Biochemist: The target is a phage tail assembly chaperone-like domain-containing protein from Pseudomonas.

Target sequence: MRKYLALNDAREVIAHLIEGVHEIPSDAVLIDAERWYEVTQNIGYTWHFSDDRVLSKHPKIVPLEDPARFERERRDTELAAVIWLRERHRDQKEIGFGTALSDAQFEELLLYIQALRDWPQSPNFPDIEHRPLAPAWIANQTE

Starting binder: SSIVEEIVKEIMEKYDLPEEDLEKFLEVIRSGNYGSGNALPFYLEYKEAFFDFWKLLDEKEKQ

In silico complex, binder last:
């Protein structure tokens, strides 16, 4: 598939386009796949495409609309996805005949839930690479 | 397009991504503008899935 870059009036890249996927503006520039991937994989820079067809990258201040709000909403979704496990375990313990989670798994779950609650107060927030990590066994839980 | 949606579902299954993110994934791809607005945090979060999407798209075209 042919790959294009859309440019603004300053010849800065504003869109990364693929023929057959996107509508291609008449003023979009055709570029080889390797340079298209380089630009698209390095989104933290402002890319300039000269009239001589030279790509250059420049530091950019990326004004994320609200990265803290987005990350908090994601955290809330993660909490909602696991709260039923805590409620099920507590109900099963109250009945007294056995639990789907072991005591060790339940402790891991409670630590994870607390880490999620504390995440917005972390000095690393909202850095995605420092998110609290779910226990691996949570992915096996259904219902 | 149907090919784009098929590949996105395959990628989301590979990366065990939440099903509710399907429409956001498609929206970001269709925009072609990954570096601004609400697209950038989502793109950065799932950047390897997007890289695999483009790679798989190119591979399926060659076949």
């Amino acid at each position: 598939m042919r790959k294009y870059l859309a440019l603004n009036d300053a010849r800065e890249v504003i869109a990364h386009l693929i023929e057959g996927v996107h509508e291609i503006p008449s003023d979009a520039v055709l570029i080889d796949a390797e340079r298209w991937y380089e630009v698209t994989q390095n989104i933290g820079y402002t890319w300039h495409f000269s009239d001589d067809r030279v790509l250059s990258k420049h530091p950019k201040i990326v004004p994320l609309e609200d990265p803290a709000r987005f990350e908090r909403e994601r955290r809330d979704t993660e909490l909602a996805a696991v709260i039923w496990l805590r409620e099920r375990h507590r109900d099963q313990k109250e009945i007294g005949f056995g639990t789907a989670l072991s005591d060790a798994q339940f402790e891991e779950l409670l630590l994870y839930i607390q880490a999620l609650r504390d995440w917005p107060q972390s000095p690393n927030f909202p850095d995605i690479e420092h998110r609290p990590l779910a226990p691996a066994w949570i992915a096996n839980q259904t219902e | 397009s149907s090919i784009v949606e098929e590949i996105v579902k395959e990628i989301m299954e590979k990366y065990d991504l939440p099903e509710e993110d399907l429409e956001k994934f498609l929206e970001v791809i269709r925009s072609g503008n990954y570096g601004s607005g609400n697209a950038l945090p989502f793109y950065l979060e799932y950047k390897e899935a997007f890289f695999d999407f483009w790679k798989l798209l190119d591979e399926k075209e060659k076949q």

Structural biologist: All the structures and changes in binding we discuss are computed predictions, with no measurement behind them.

Biochemist: What does the binder mutation P41I do?

Structural biologist: P41, in the binder's third helix, rests against target F70. With isoleucine the modelled interaction gets stronger, so this variant becomes the parent, the design we build on and compare against. I41 has no steady target contact, and binder G32 loses a hydrogen bond to target H16, so the contacts don't explain the gain. Removing proline may favor the helix.

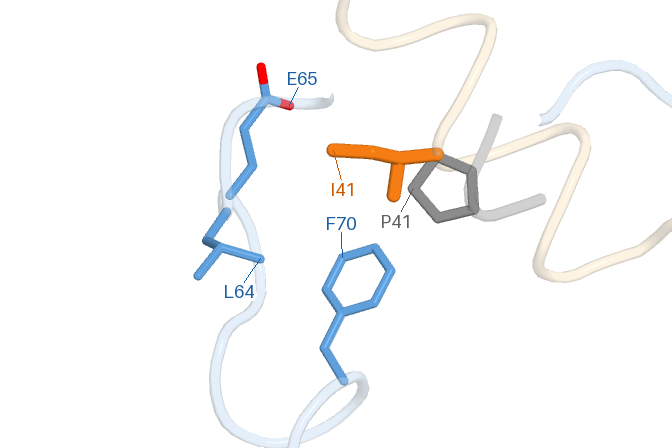
P41I near target L64, E65 and F70, with the old side chain gray, the new one orange and target residues blue. Dashes in these pictures mark polar contacts in a single prediction; the text follows the consensus of the predictions, so the two can differ.

Biochemist: And R30V/G35A/I41V/F51V on that parent?

Structural biologist: R30 grazes target H22, G35's backbone hydrogen-bonds to target K60, I41 has no steady partner, and F51 meets target Q41. The modelled interaction weakens, and the parent stays. The binder shifts and A35 lacks the K60 bond, although V41 reaches target L64 and F70, and binder K47 and W54 gain contacts. New contacts evidently don't guarantee improvement, and no single mutation can be blamed.

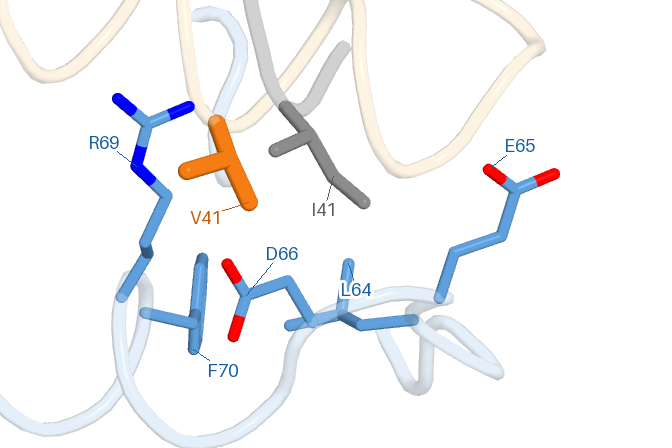
I41V with target L64, E65, D66, R69 and F70.

Biochemist: What about exchanging aromatics with W54F?

Structural biologist: W54, in the third helix, lies against W36, Y37 and T40 on a target helix. The exchange strengthens the modelled interaction and is carried forward. F54 touches target I18, W36 and Y37, and binder G32 regains its lost bond to target H16. The smaller ring may fit this largely hydrophobic patch more comfortably.

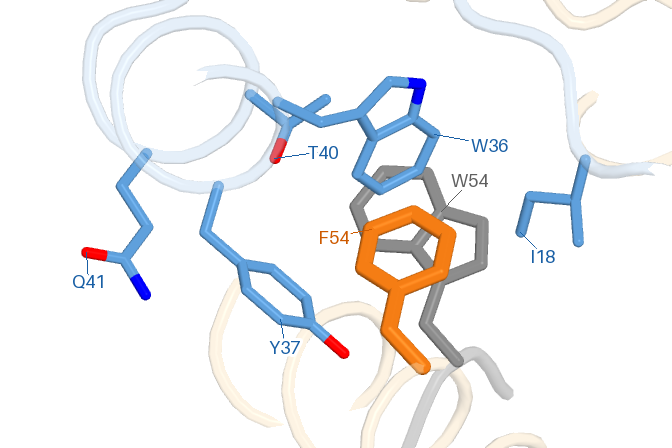
W54F among target I18, W36, Y37, T40 and Q41.

Biochemist: How does L40F/Y43R/F54K/L57A fare?

Structural biologist: L40 touches target I43 and V62, while Y43 touches target I43 and hydrogen-bonds to the backbone of target T40. F54 occupies its patch, and L57 meets target M1, I18 and V21. The modelled interaction gets far weaker, and the binder can't be placed reliably. Putting charges into nonpolar contacts while trimming a leucine probably undermines the interface, though the effects can't be separated.

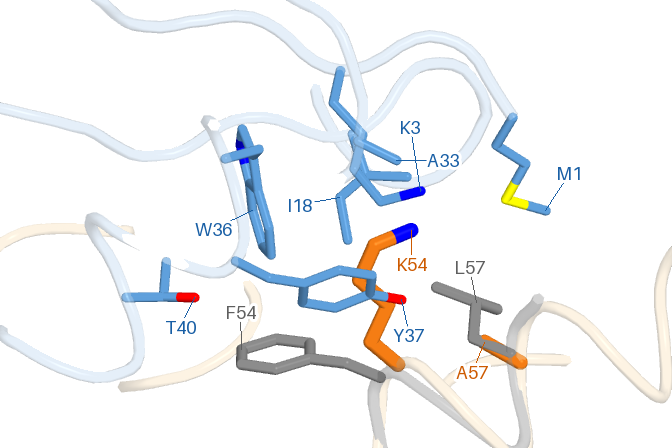
F54K and L57A laid onto the parent's pose, near target M1, I18, W36 and Y37.

Biochemist: What happens with L44P?

Structural biologist: L44, in the third helix, leans on target I43. Proline makes the modelled interaction much weaker. P44 has no steady contact, the binder shifts, and its Y34 and L40 also lose target I43. Proline lacks the backbone amide hydrogen that helical bonding needs, so it probably distorts the helix.

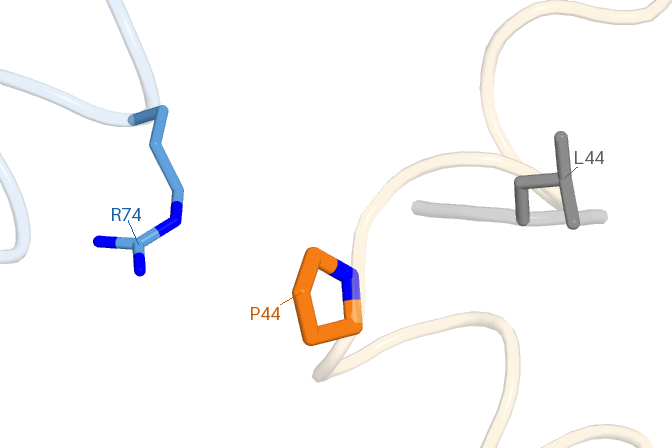
L44P near target R74, with the parent laid onto the new pose.

Biochemist: And L44E, at the same position?

Structural biologist: Starting again from leucine against target I43, the modelled interaction is about unchanged, so the parent stays. E44 still touches I43, presumably through its methylene groups. That suggests proline's trouble comes from the backbone more than from losing leucine.

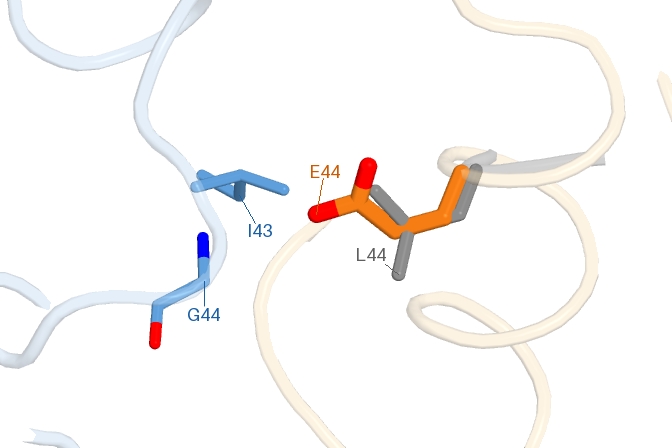
L44E beside target I43 and G44.

Biochemist: What comes of N33F/N38T/L40K/E45Y?

Structural biologist: Loop residue N33 hydrogen-bonds to the backbone of target I14. N38 brushes target E65 and D66, L40 touches target I43 and V62, and E45 has no steady partner. The result is a far weaker modelled interaction, with no dependable pose to read contacts from. The new lysine might be repelled by target K60, but with four mutations that is only a guess.

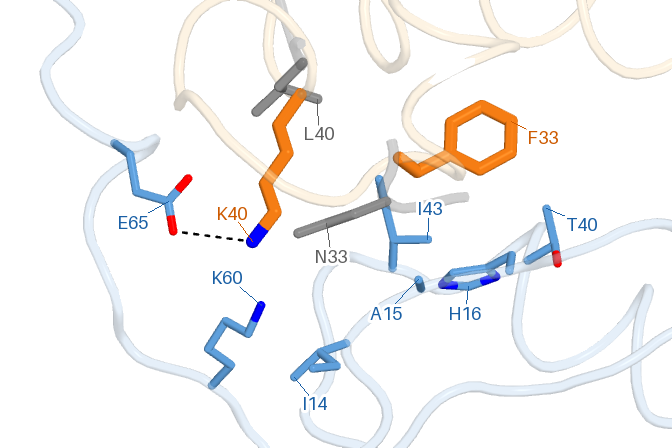
N33F and L40K with target I14, H16, I43 and K60.

Biochemist: What about E61Y, near the binder's C terminus?

Structural biologist: E61 lies against target M1 and hydrogen-bonds to its backbone. The modelled interaction holds about level, and the mutation isn't kept. Y61 still touches M1, without the bond. Elsewhere, binder F54 gains contacts with target Y37 and T40 while binder G32 and L40 lose some, so the changes may cancel.

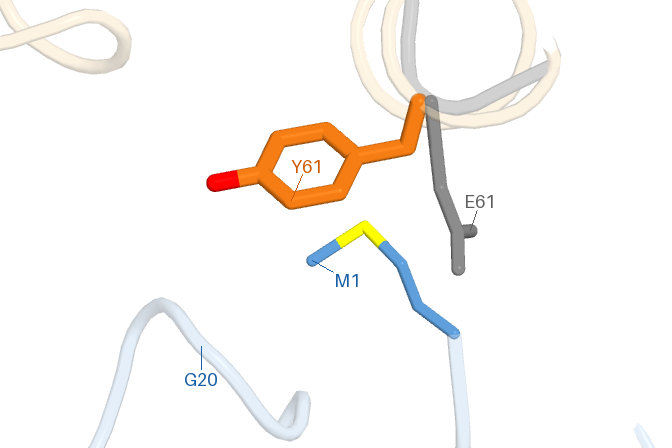
E61Y near target M1 and G20, with the parent laid onto the new pose.

Biochemist: How does Y43F/D58E compare?

Structural biologist: Y43 touches target I43 and bonds to the backbone of target T40. D58 forms a salt bridge with target K3 and a hydrogen bond with target Y37. The modelled interaction gets stronger, making this the parent. Both hydrogen bonds go, as does one from binder G32 to target H16, but F43 keeps the I43 contact and E58 the bridge. Binder K47 now touches and hydrogen-bonds to target Q41, and binder F51 reaches target Y37. The helix may settle more snugly, though neither mutation can take the credit alone.

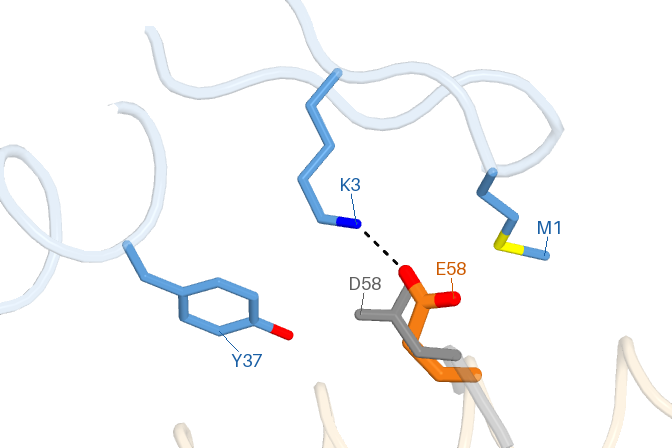
D58E with target M1, K3 and Y37.

Biochemist: What does reversing a charge with E45K do?

Structural biologist: E45 sits in the third helix without a lasting target contact. There is little change in the modelled interaction, so glutamate stays. K45 finds no steady partner either, which is probably why its charge matters so little.

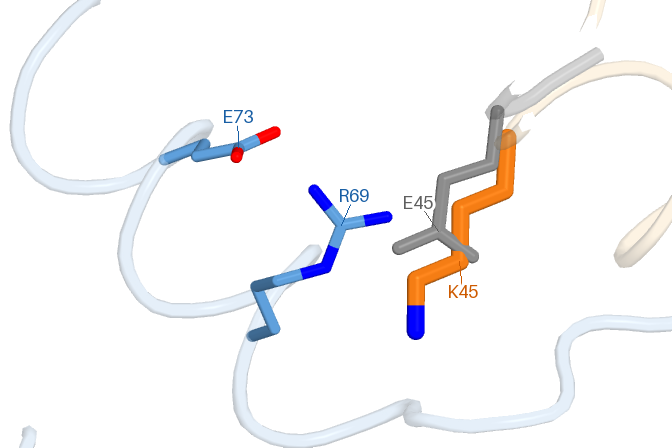
E45K with target R69 and E73.

Biochemist: And I3L/L40E?

Structural biologist: I3, in the first helix, has no steady target contact, while L40 touches target I43. The modelled interaction comes out about the same, and neither mutation is kept. L3 remains uninvolved, and E40 forms a salt bridge with target K60, perhaps making up for the lost I43 contact.

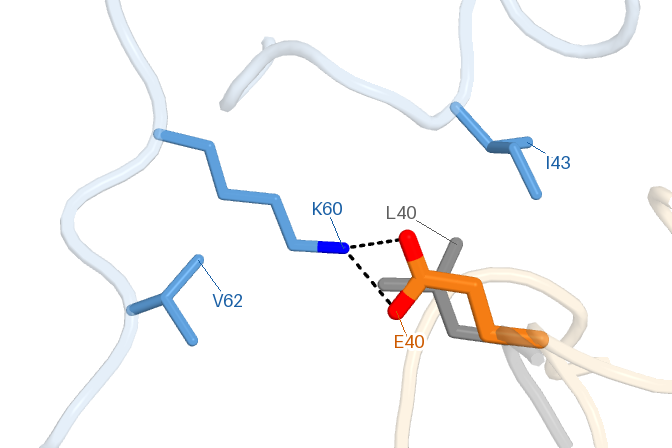
L40E near target I43, K60 and V62.

Biochemist: What does L40E do alone?

Structural biologist: Replacing just that leucine against target I43 also leaves the modelled interaction roughly where it was. The bridge to target K60 appears again, so this looks like an even trade of nonpolar contact for charge pairing, with I3L hiding nothing. The parent keeps L40.

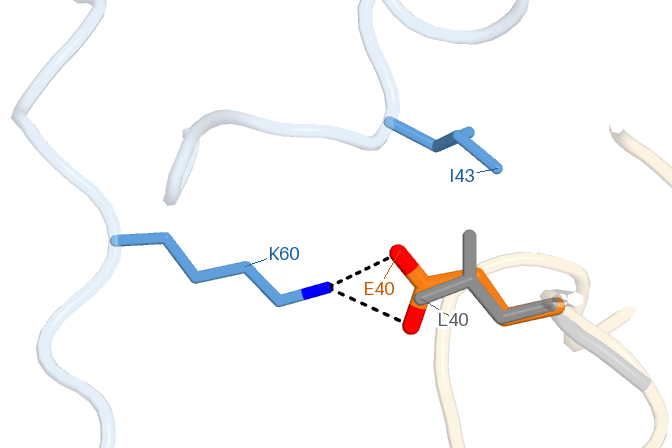
L40E with target I43 and K60, with the parent laid onto the new pose.

Biochemist: How about K55R?

Structural biologist: K55, in the third helix, only skims target Y37. The modelled interaction hardly moves, so lysine stays. Arginine keeps both the positive charge and the marginal contact, apparently offering the target nothing new.

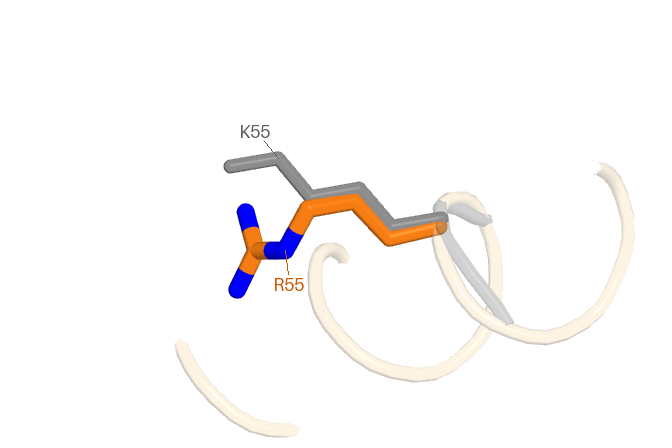
K55R, with no target residue close enough to be drawn.

Biochemist: What happens with G32N?

Structural biologist: G32, in the loop after the second helix, hydrogen-bonds backbone to backbone with H16 on a target strand. The modelled interaction weakens sharply, and no trustworthy pose emerges. Glycine probably allows a close approach or a backbone conformation that asparagine can't easily match.

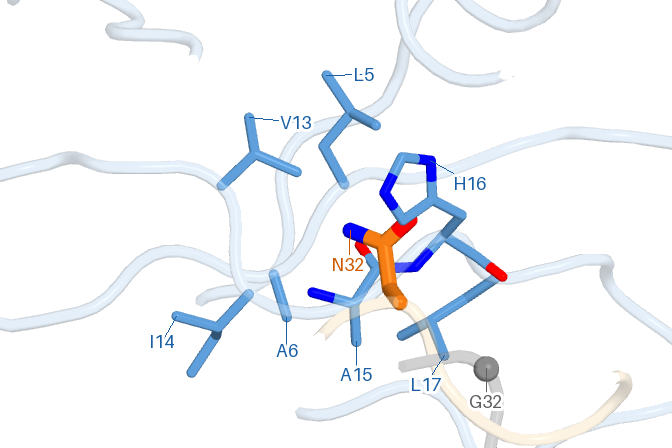
G32N laid onto the parent's pose, beside target I14, A15, H16 and L17.

Biochemist: And N38E?

Structural biologist: N38, early in the third helix, lightly brushes target E65 and D66. The modelled interaction is essentially unaltered, and the parent stands. E38 makes no steady contact, so it may avoid those acidic residues at little cost.

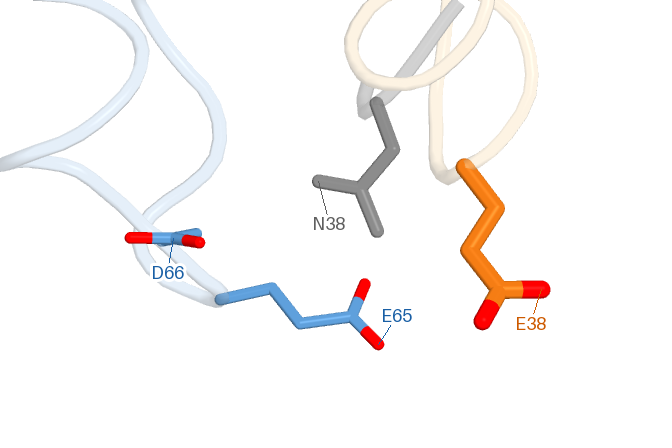
N38E near target E65 and D66.

Biochemist: Where does Y34A/L57I lead?

Structural biologist: Loop residue Y34 lies against target H16, T40 and I43, and L57 against target M1, I18 and V21. This pair makes the modelled interaction far weaker and leaves the binder's placement uncertain. Alanine removes a broad aromatic surface, and isoleucine's branch near the backbone may fit the helix less well. Either or both could be responsible.

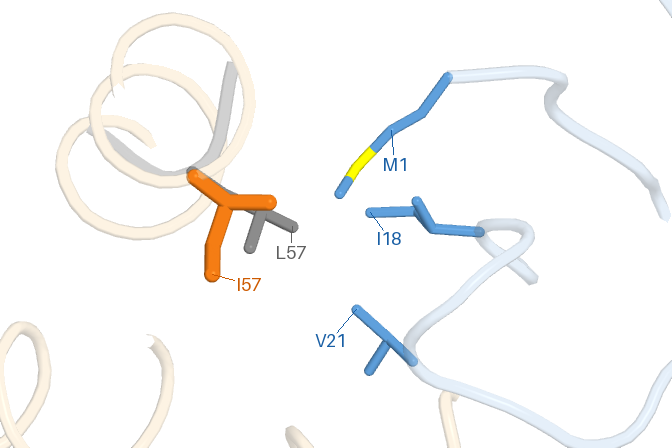
L57I laid onto the parent's pose, near target M1, I18 and V21.

Biochemist: What about Y15F/N33I/L44E/E61A?

Structural biologist: Y15, in the first helix, has no steady target contact, and N33 now only grazes target I14 and A15. L44 touches target I43, and E61 touches and hydrogen-bonds to target M1. Together the mutations give a stronger modelled interaction, and all are carried forward. Their contacts are much as before, except that A61 touches M1 without the bond, and binder E58 now meets M1 too. That doesn't clearly explain the gain. L44E alone makes little difference on an earlier parent, and the others aren't isolated.

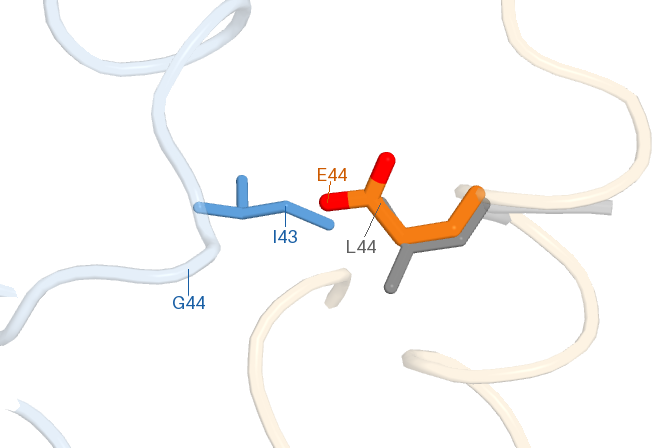
L44E next to target I43 and G44.

Biochemist: And E45K on this parent?

Structural biologist: E45 still lacks a steady target partner. Once more the modelled interaction stays about the same, and the mutation isn't kept. K45 makes no lasting contact, consistent with a position outside the interface.

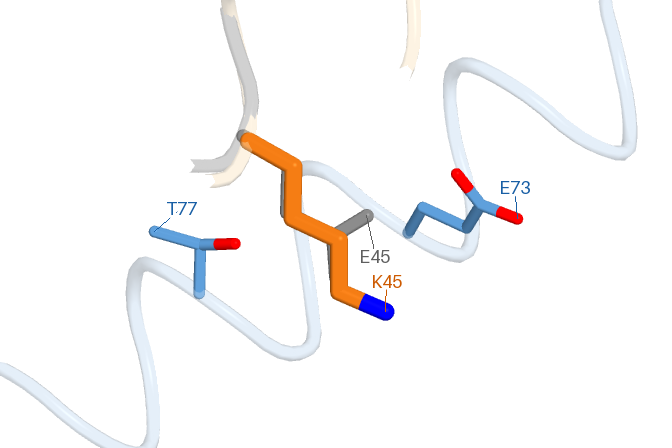
E45K near target E73 and T77, with the parent laid onto the new pose.

Biochemist: Which design is best overall?

Structural biologist: The one carrying Y15F/N33I/P41I/Y43F/L44E/W54F/D58E/E61A. Its modelled interaction is far stronger than the starting binder's, and its interface is predicted with confidence.

Final sequence: SSIVEEIVKEIMEKFDLPEEDLEKFLEVIRSGIYGSGNALIFFEEYKEAFFDFFKLLEEKAKQ

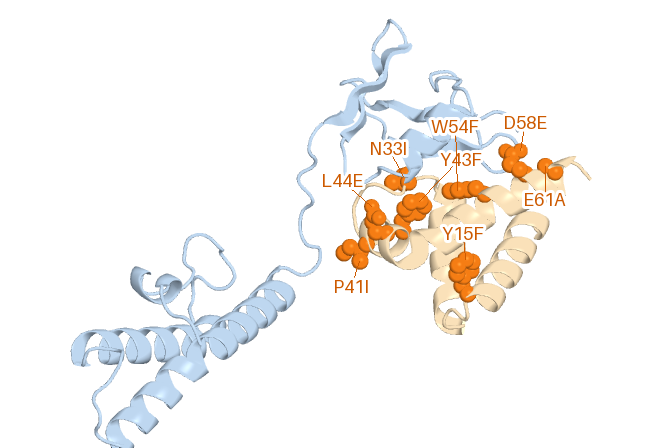
The whole final complex, with the target pale blue, the binder pale orange and side chains that differ from the start as orange spheres.

Biochemist: So what does this target want from a binder?

Structural biologist: The predictions favor a largely nonpolar face on the binder's third helix. F54, preferred over tryptophan, covers target I18, W36, Y37 and T40. F51 lies on target Y37, T40 and Q41, L57 on target M1, I18 and V21, and F43 on target I43. Polar contacts complete that face, with an acidic residue at 58 pairing with target K3, and K47 bonding to the backbone of target Q41.

In the binder's loop, they favor glycine at 32 against the backbone of target H16, and probably an aromatic at 34 spanning target H16, T40 and I43. There is more freedom at binder positions 40 and 44, which accept leucine or glutamate, and at 38, 45 and 55, where the single mutations change little.

The predictions argue against proline at binder positions 41 and 44 and against replacing G32. They also disfavor charging 43 and 54, shrinking 34 or 51, and replacing L57, though those warnings come only from combined mutations.